User: The target is a bacterial DUF1840 domain-containing protein: MLVTFSCDVYPNTTYFGDIAQTLLKMMGKRGNVPGAILAKDVPIALEQLQSALEKQKTQSSVNSDDETDAGQKHWKEKPVPLAHRALPLIELLTAAAKANCNVMWDRN
The starting minibinder is: QFFVEIDKSSDGYIVTISDKNGNYAIYYYDKNTGEFTFLKKSPKFSESMSDKEADEFLQLIRIYLQ

Structure prediction before any mutation:
């Protein structure tokens, strides 16, 4: 399932459904699709997303240090961090907050 | 057959009407004014629920939310 986020002032961004639901929950939403955030609530949702992503990044960094196998010679390519994958959504929410417009999401 | 989801938002609720086929319409209900504002609908929602039927359904939802 693909989930597309949209607002009137920024290009749409699309995620796989599991990633989209994770990001929605970090924004303080239930993760239901479809859904909307009223314009006046967008700044709060953006702050909640950024705060949750920062906690995830810090927790992931600590786990990487703790989980490091000093004997493991073949370092696998790291997965793309969730915070990096969330950048398009952060830009969309930032633009919507600045323009005071609603944000919507639905399945493709 | 239609489903209704209601989510708290600011001074009101986000109200989503959907059918089993994934067609939907999203509205905002302002508790202070008692008014619905249309936000979005999927392209084929009007084939599932006409504009007149949607207006009548919103009147029922308004009674529930009062």
């Amino acid at each position: 399932m693909l989930v597309t986020f949209s607002c009137d002032v920024y290009p749409n961004t699309t995620y796989f459904g599991d990633i989209a639901q994770t990001l929605l929950k970090m924004m303080g939403k239930r993760g239901n699709v479809p859904g909307a955030i009223l314009a006046k609530d967008v700044p709060i949702a953006l702050e909640q997303l950024q705060s949750a992503l920062e906690k995830q990044k810090t927790q992931s960094s600590v786990n990487s240090d703790d989980e490091t196998d000093a004997g493991q010679k073949h370092w696998k390519e790291k997965p793309v961090p969730l915070a990096h994958r969330a950048l398009p959504l952060i830009e969309l929410l930032t633009a919507a907050a600045k323009a005071n417009c609603n944000v919507m999401w639905d399945r493709n | 057959q239609f489903f209704v989801e209601i989510d708290k938002s600011s001074d009101g609720y986000i109200v989503t009407i959907s059918d089993k086929n994934g067609n939907y319409a999203i509205y905002y209900y302002d508790k202070n004014t008692g008014e619905f504002t249309f936000l979005k609908k999927s392209p084929k929602f009007s084939e599932s629920m006409s504009d007149k039927e949607a207006d009548e359904f919103l009147q029922l939802i308004r009674i529930y939310l009062q």
Where do they meet?

Model: The binder's strands cover target P34, G35, L38 and M104, flanked by charged target residues R30, K40, D41 and D106. All structures and binding outcomes here are computed, not measured.

User: The first trial mutates the binder: D to V at position 11 and K to E at position 40. D11 pairs with target K40; binder K40 meets target M104 and D106. Does the binder hold on any differently?

Model: Yes, it is predicted to lose much of its hold. Both salt bridges are probably lost, and glutamate may repel target D106.

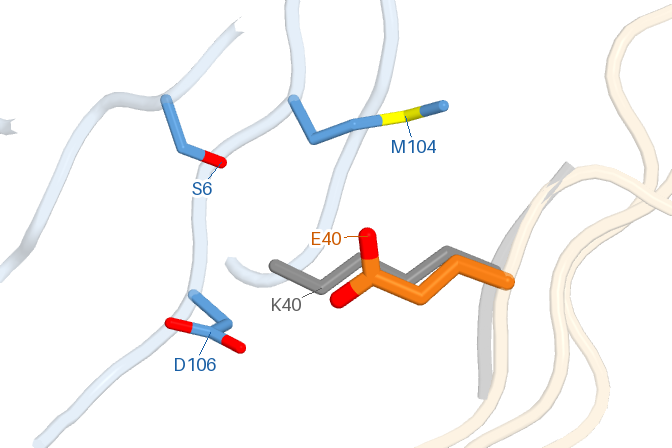
K to E at position 40, overlaid on the earlier pose near target S6, M104 and D106 (old side chain gray, new orange, target blue). The close-ups each come from a single predicted structure, whose polar contacts are dashed; only those that persist from model to model count as bonds in the text.

User: Binder E5 pairs with target R30; Y24 touches target P34 and hydrogen-bonds to D106. Which way would E to H at position 5 with Y to S at position 24 move binding?

Model: Downward, in the prediction. Either the lost charge or the lost ring could be responsible.

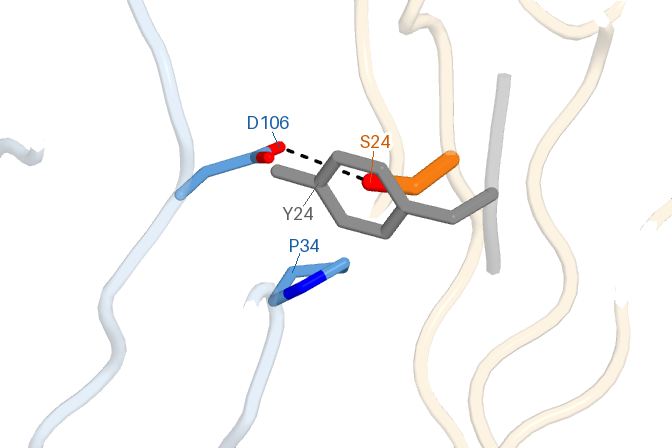
Y to S at position 24, with target P34 and D106.

User: Binder I26 rests on target P34 and G35, and Y28 on target L38. Claim: I to Q at position 26 with Y to W at position 28 beats the running best. Agree?

Model: Disagree; modelled binding is worse. Polar glutamine may suit this nonpolar patch poorly, or tryptophan may crowd it.

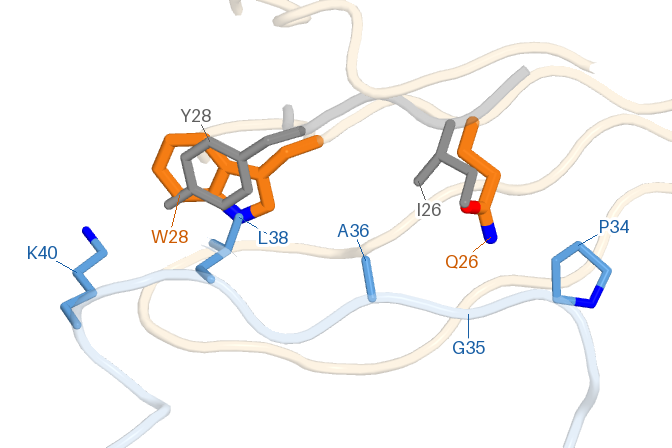
I to Q at position 26 and Y to W at position 28, with target P34, G35 and L38.

User: Binder S10 touches target K40 and hydrogen-bonds to D41; L39 touches target M104. Do S to D at position 10 and L to V at position 39 change the hold?

Model: Yes, the predicted hold is far weaker. Aspartate may repel target D41, and valine has less reach.

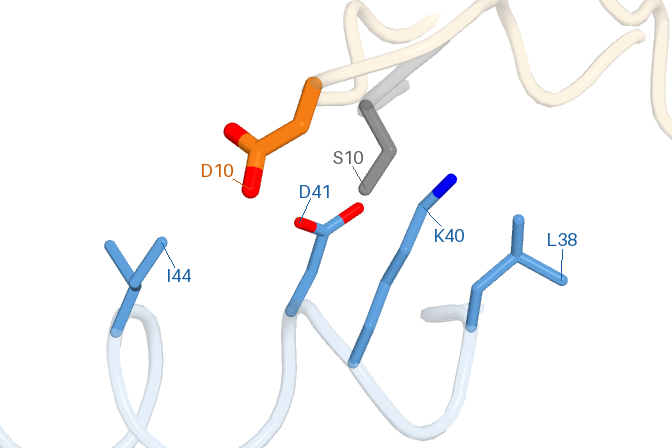
S to D at position 10, with target K40 and D41.

User: Where does Y to M at position 24 alone, replacing the ring against target P34 and D106, send binding?

Model: Sharply downward, as computed. A flexible nonpolar chain apparently cannot replace the ring and its hydroxyl.

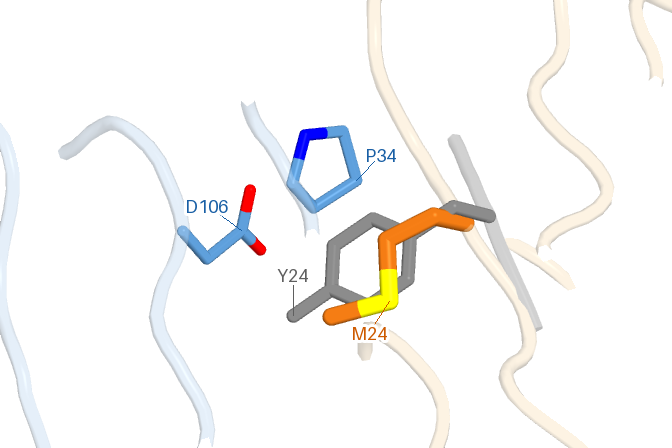
Y to M at position 24, with target P34 and D106.

User: Binder T16 only grazes target P34. Claim: T to V at position 16 makes a better binder. Agree?

Model: Agree; predicted binding is far better, making this the running best. V16 packs against target P34, probably because a methyl suits proline's nonpolar ring better than a hydroxyl does. Elsewhere, binder E5 and D7 lose their salt bridges to target R30, while I6 and D7 gain hydrogen bonds to it and D7 pairs with target K29.

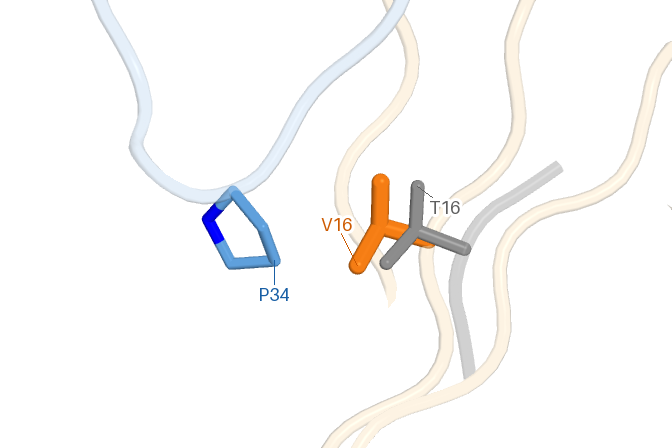
T to V at position 16, with target P34.

User: Binder D7 now meets target K29 and R30, and S10 bonds to target D41. Is the hold different with D to W at position 7 and S to Y at position 10?

Model: Yes, it is expected to be much weaker. Bulky aromatics probably disrupt these short polar links.

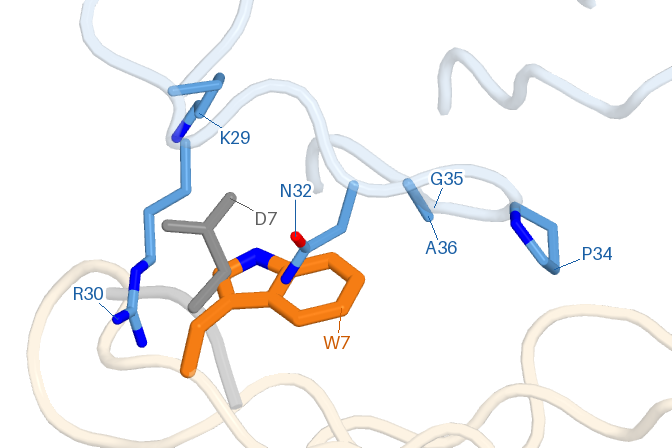
D to W at position 7, with target K29 and R30.

User: Binder I6's backbone bonds to target R30, and Y24 still meets target P34 and D106. Which direction for I to D at position 6 with Y to K at position 24?

Model: Steeply downward, by prediction. Losing tyrosine may suffice, though aspartate could also unsettle the first strand.

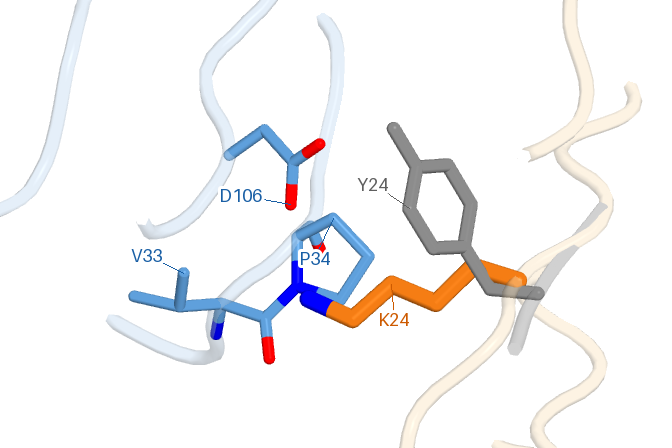
Y to K at position 24, overlaid on the earlier pose near target P34 and D106.

User: Binder E5 touches target N32; S10 bonds to target D41. Claim: E to D at position 5 with S to K at position 10 improves binding.

Model: Disagree; computed binding is far worse. D5 bonds to target R30 and N32, but K10 only brushes target D41 and I44, and binder I14 and L39 leave target L38. Losing serine's hydrogen bonds is the likelier cause.

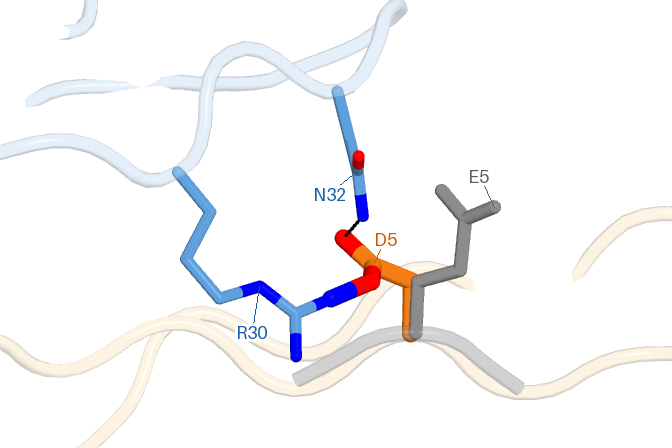
E to D at position 5, with target R30 and N32.

User: Binder S9 also hydrogen-bonds to target D41. Does S to H at position 9 alter the grip?

Model: Yes, the modelled grip loosens greatly. No reliable placement emerges, but histidine may be too large here.

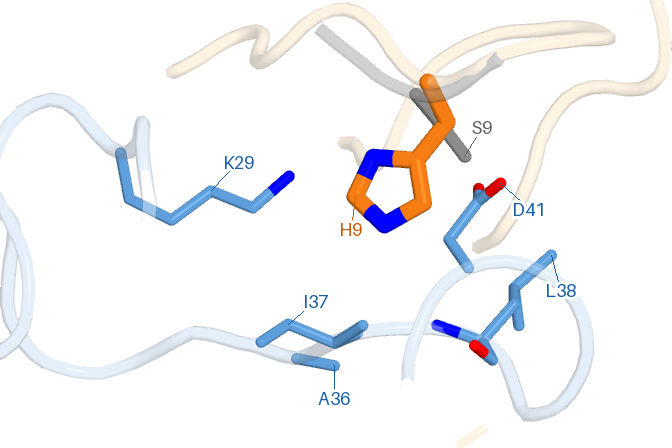
S to H at position 9, with target K29, L38 and D41.

User: Binder I26 covers target P34 and G35; L39 now touches target L38. How would I to V at position 26 with L to K at position 39 shift binding?

Model: Far downward, in the model. Trimming one side chain and charging the other probably weakens nonpolar packing.

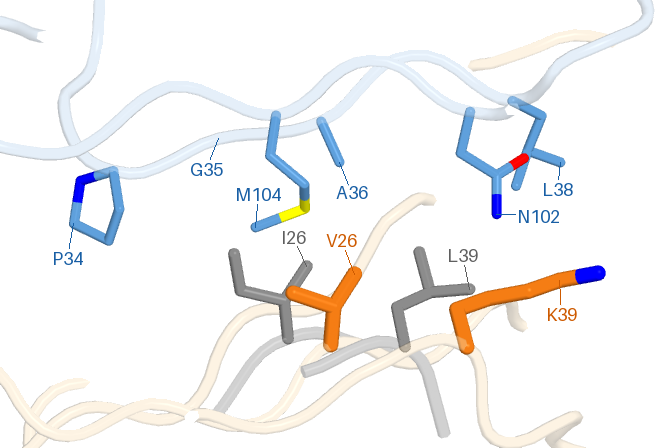
I to V at position 26 and L to K at position 39, with target P34, G35, L38 and M104.

User: Claim: at those same contacts, I to N at position 26 with L to V at position 39 outdoes the running best.

Model: Disagree; it is predicted to bind far worse. Both side chains shorten and one turns polar, so lost packing is again plausible.

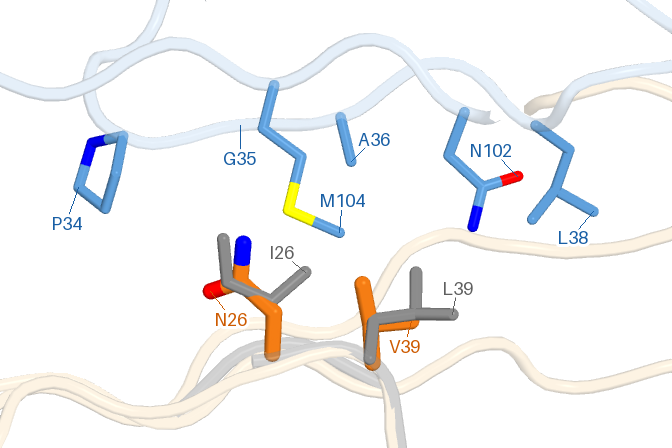
I to N at position 26 and L to V at position 39, overlaid on the earlier pose near target P34, L38 and M104.

User: Binder E5 lies against target N32, and binder K40 against target M104. Do E to D at position 5 and K to R at position 40 change the hold?

Model: Yes, the predicted hold improves, and both mutations carry forward. D5 pairs with target R30 and hydrogen-bonds to N32. R40 keeps its packing, adding a hydrogen bond to target S6 and a salt bridge to D106. Either set of polar links could explain the gain.

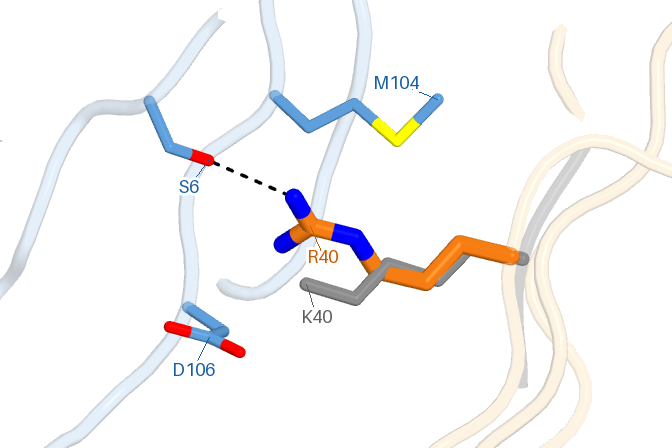
K to R at position 40, with target S6, M104 and D106.

User: Binder S9 bonds to target D41, while S18 has no lasting contact. Which way does binding go with S to A at position 9 and S to E at position 18?

Model: Upward, as modelled, so both join the running best. A9 packs against target L38, which binder L39 leaves, and E18 forms a salt bridge with target R107. Binder D7 regains its bridge to target R30, and S10 its contact with target K40. New packing and charge pairing may both help; neither mutation is tested alone.

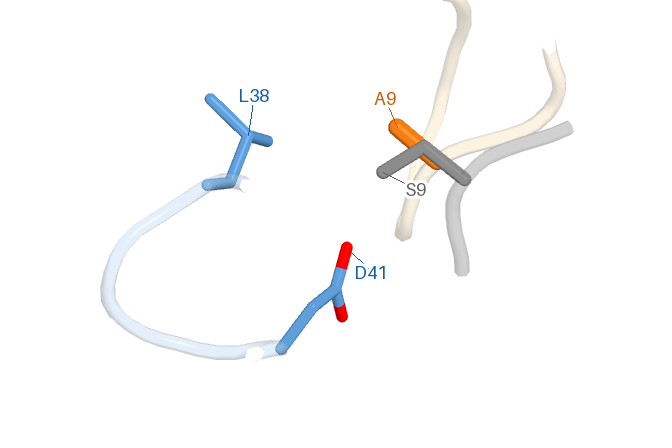
S to A at position 9, with target L38 and D41.

User: Binder A9 sits on target L38, and Y24 on target P34 and D106. Claim: A to E at position 9 with Y to F at position 24 binds better.

Model: Disagree; predicted binding is far worse. E9 bonds to target K29 and L38's backbone but approaches negatively charged target D41. F24 keeps the packing without the hydrogen bond. Repulsion and the missing hydroxyl may both contribute.

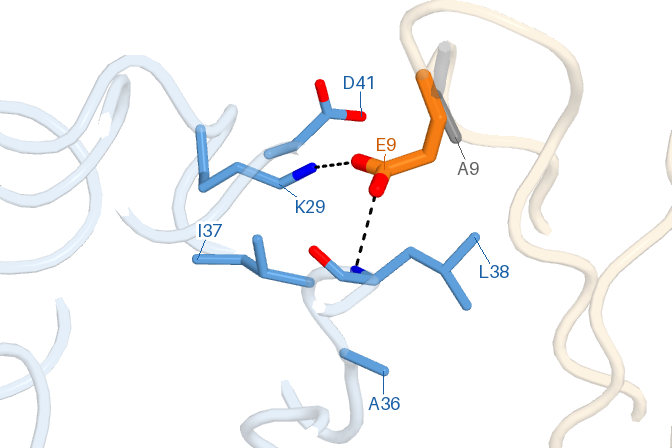
A to E at position 9, with target K29, L38 and D41.

User: Binder I14 contacts target A36 and L38, and Y24 target P34 and D106. Would I to F at position 14 with Y to V at position 24 affect the hold?

Model: Yes, the computed hold drops sharply. Tyrosine's loss could account for that, leaving phenylalanine's effect unclear.

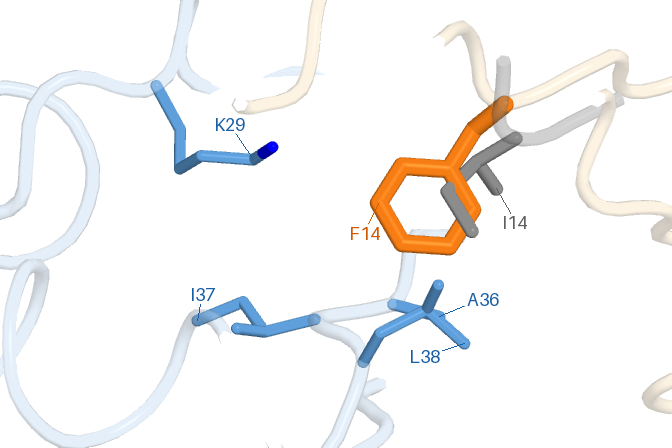
I to F at position 14, with target A36 and L38.

User: Binder A9 touches target L38; Q59, in the helix, has no stable target contact. Where do A to E at position 9 and Q to K at position 59 take binding?

Model: Downward, by prediction. K59 gains no contact, while E9 again pairs with target K29 beside target D41. Binder D7 loses its bridge to target R30, and S10 its packing on target K40. Repulsion at position 9 seems the likelier cause.

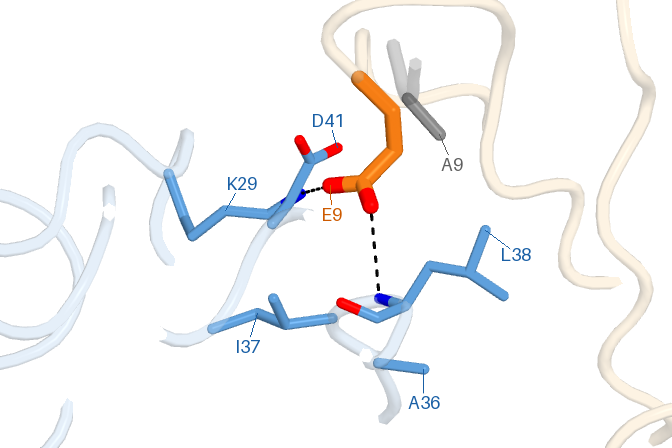
A to E at position 9, with target K29, L38 and D41.

User: Which design ranks highest, and what does this target want?

Model: The one carrying D5, A9, V16, E18 and R40, predicted to bind far better than the start: QFFVDIDKASDGYIVVIEDKNGNYAIYYYDKNTGEFTFLRKSPKFSESMSDKEADEFLQLIRIYLQ

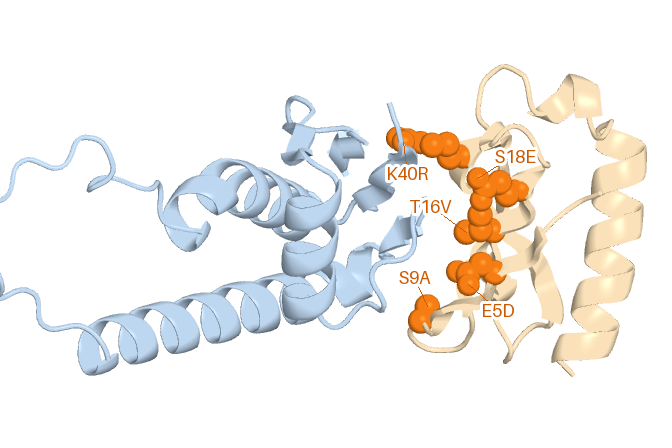
The final complex, with the target pale blue, the binder pale orange and changed side chains as orange spheres.

The predictions favor a largely nonpolar center: binder I14, V16, I26, Y28 and L39 over target P34, G35, A36, L38 and M104. Valine at position 16 is the only gain traced to a single mutation. They also favor tyrosine at position 24, offering a ring to target P34 and a hydroxyl to D106.

Around that center, they favor complementary charges: binder D5 and D7 toward target R30 and K29, D11 toward target K40, E18 toward target R107, and R40 toward target D106. The binder's loop fares best with small A9 and hydrogen-bonding S10.

They disfavor bulky or acidic residues beside target D41, replacing binder Y24, and shorter or polar side chains at binder positions 26 and 39, though most of that evidence comes from paired mutations.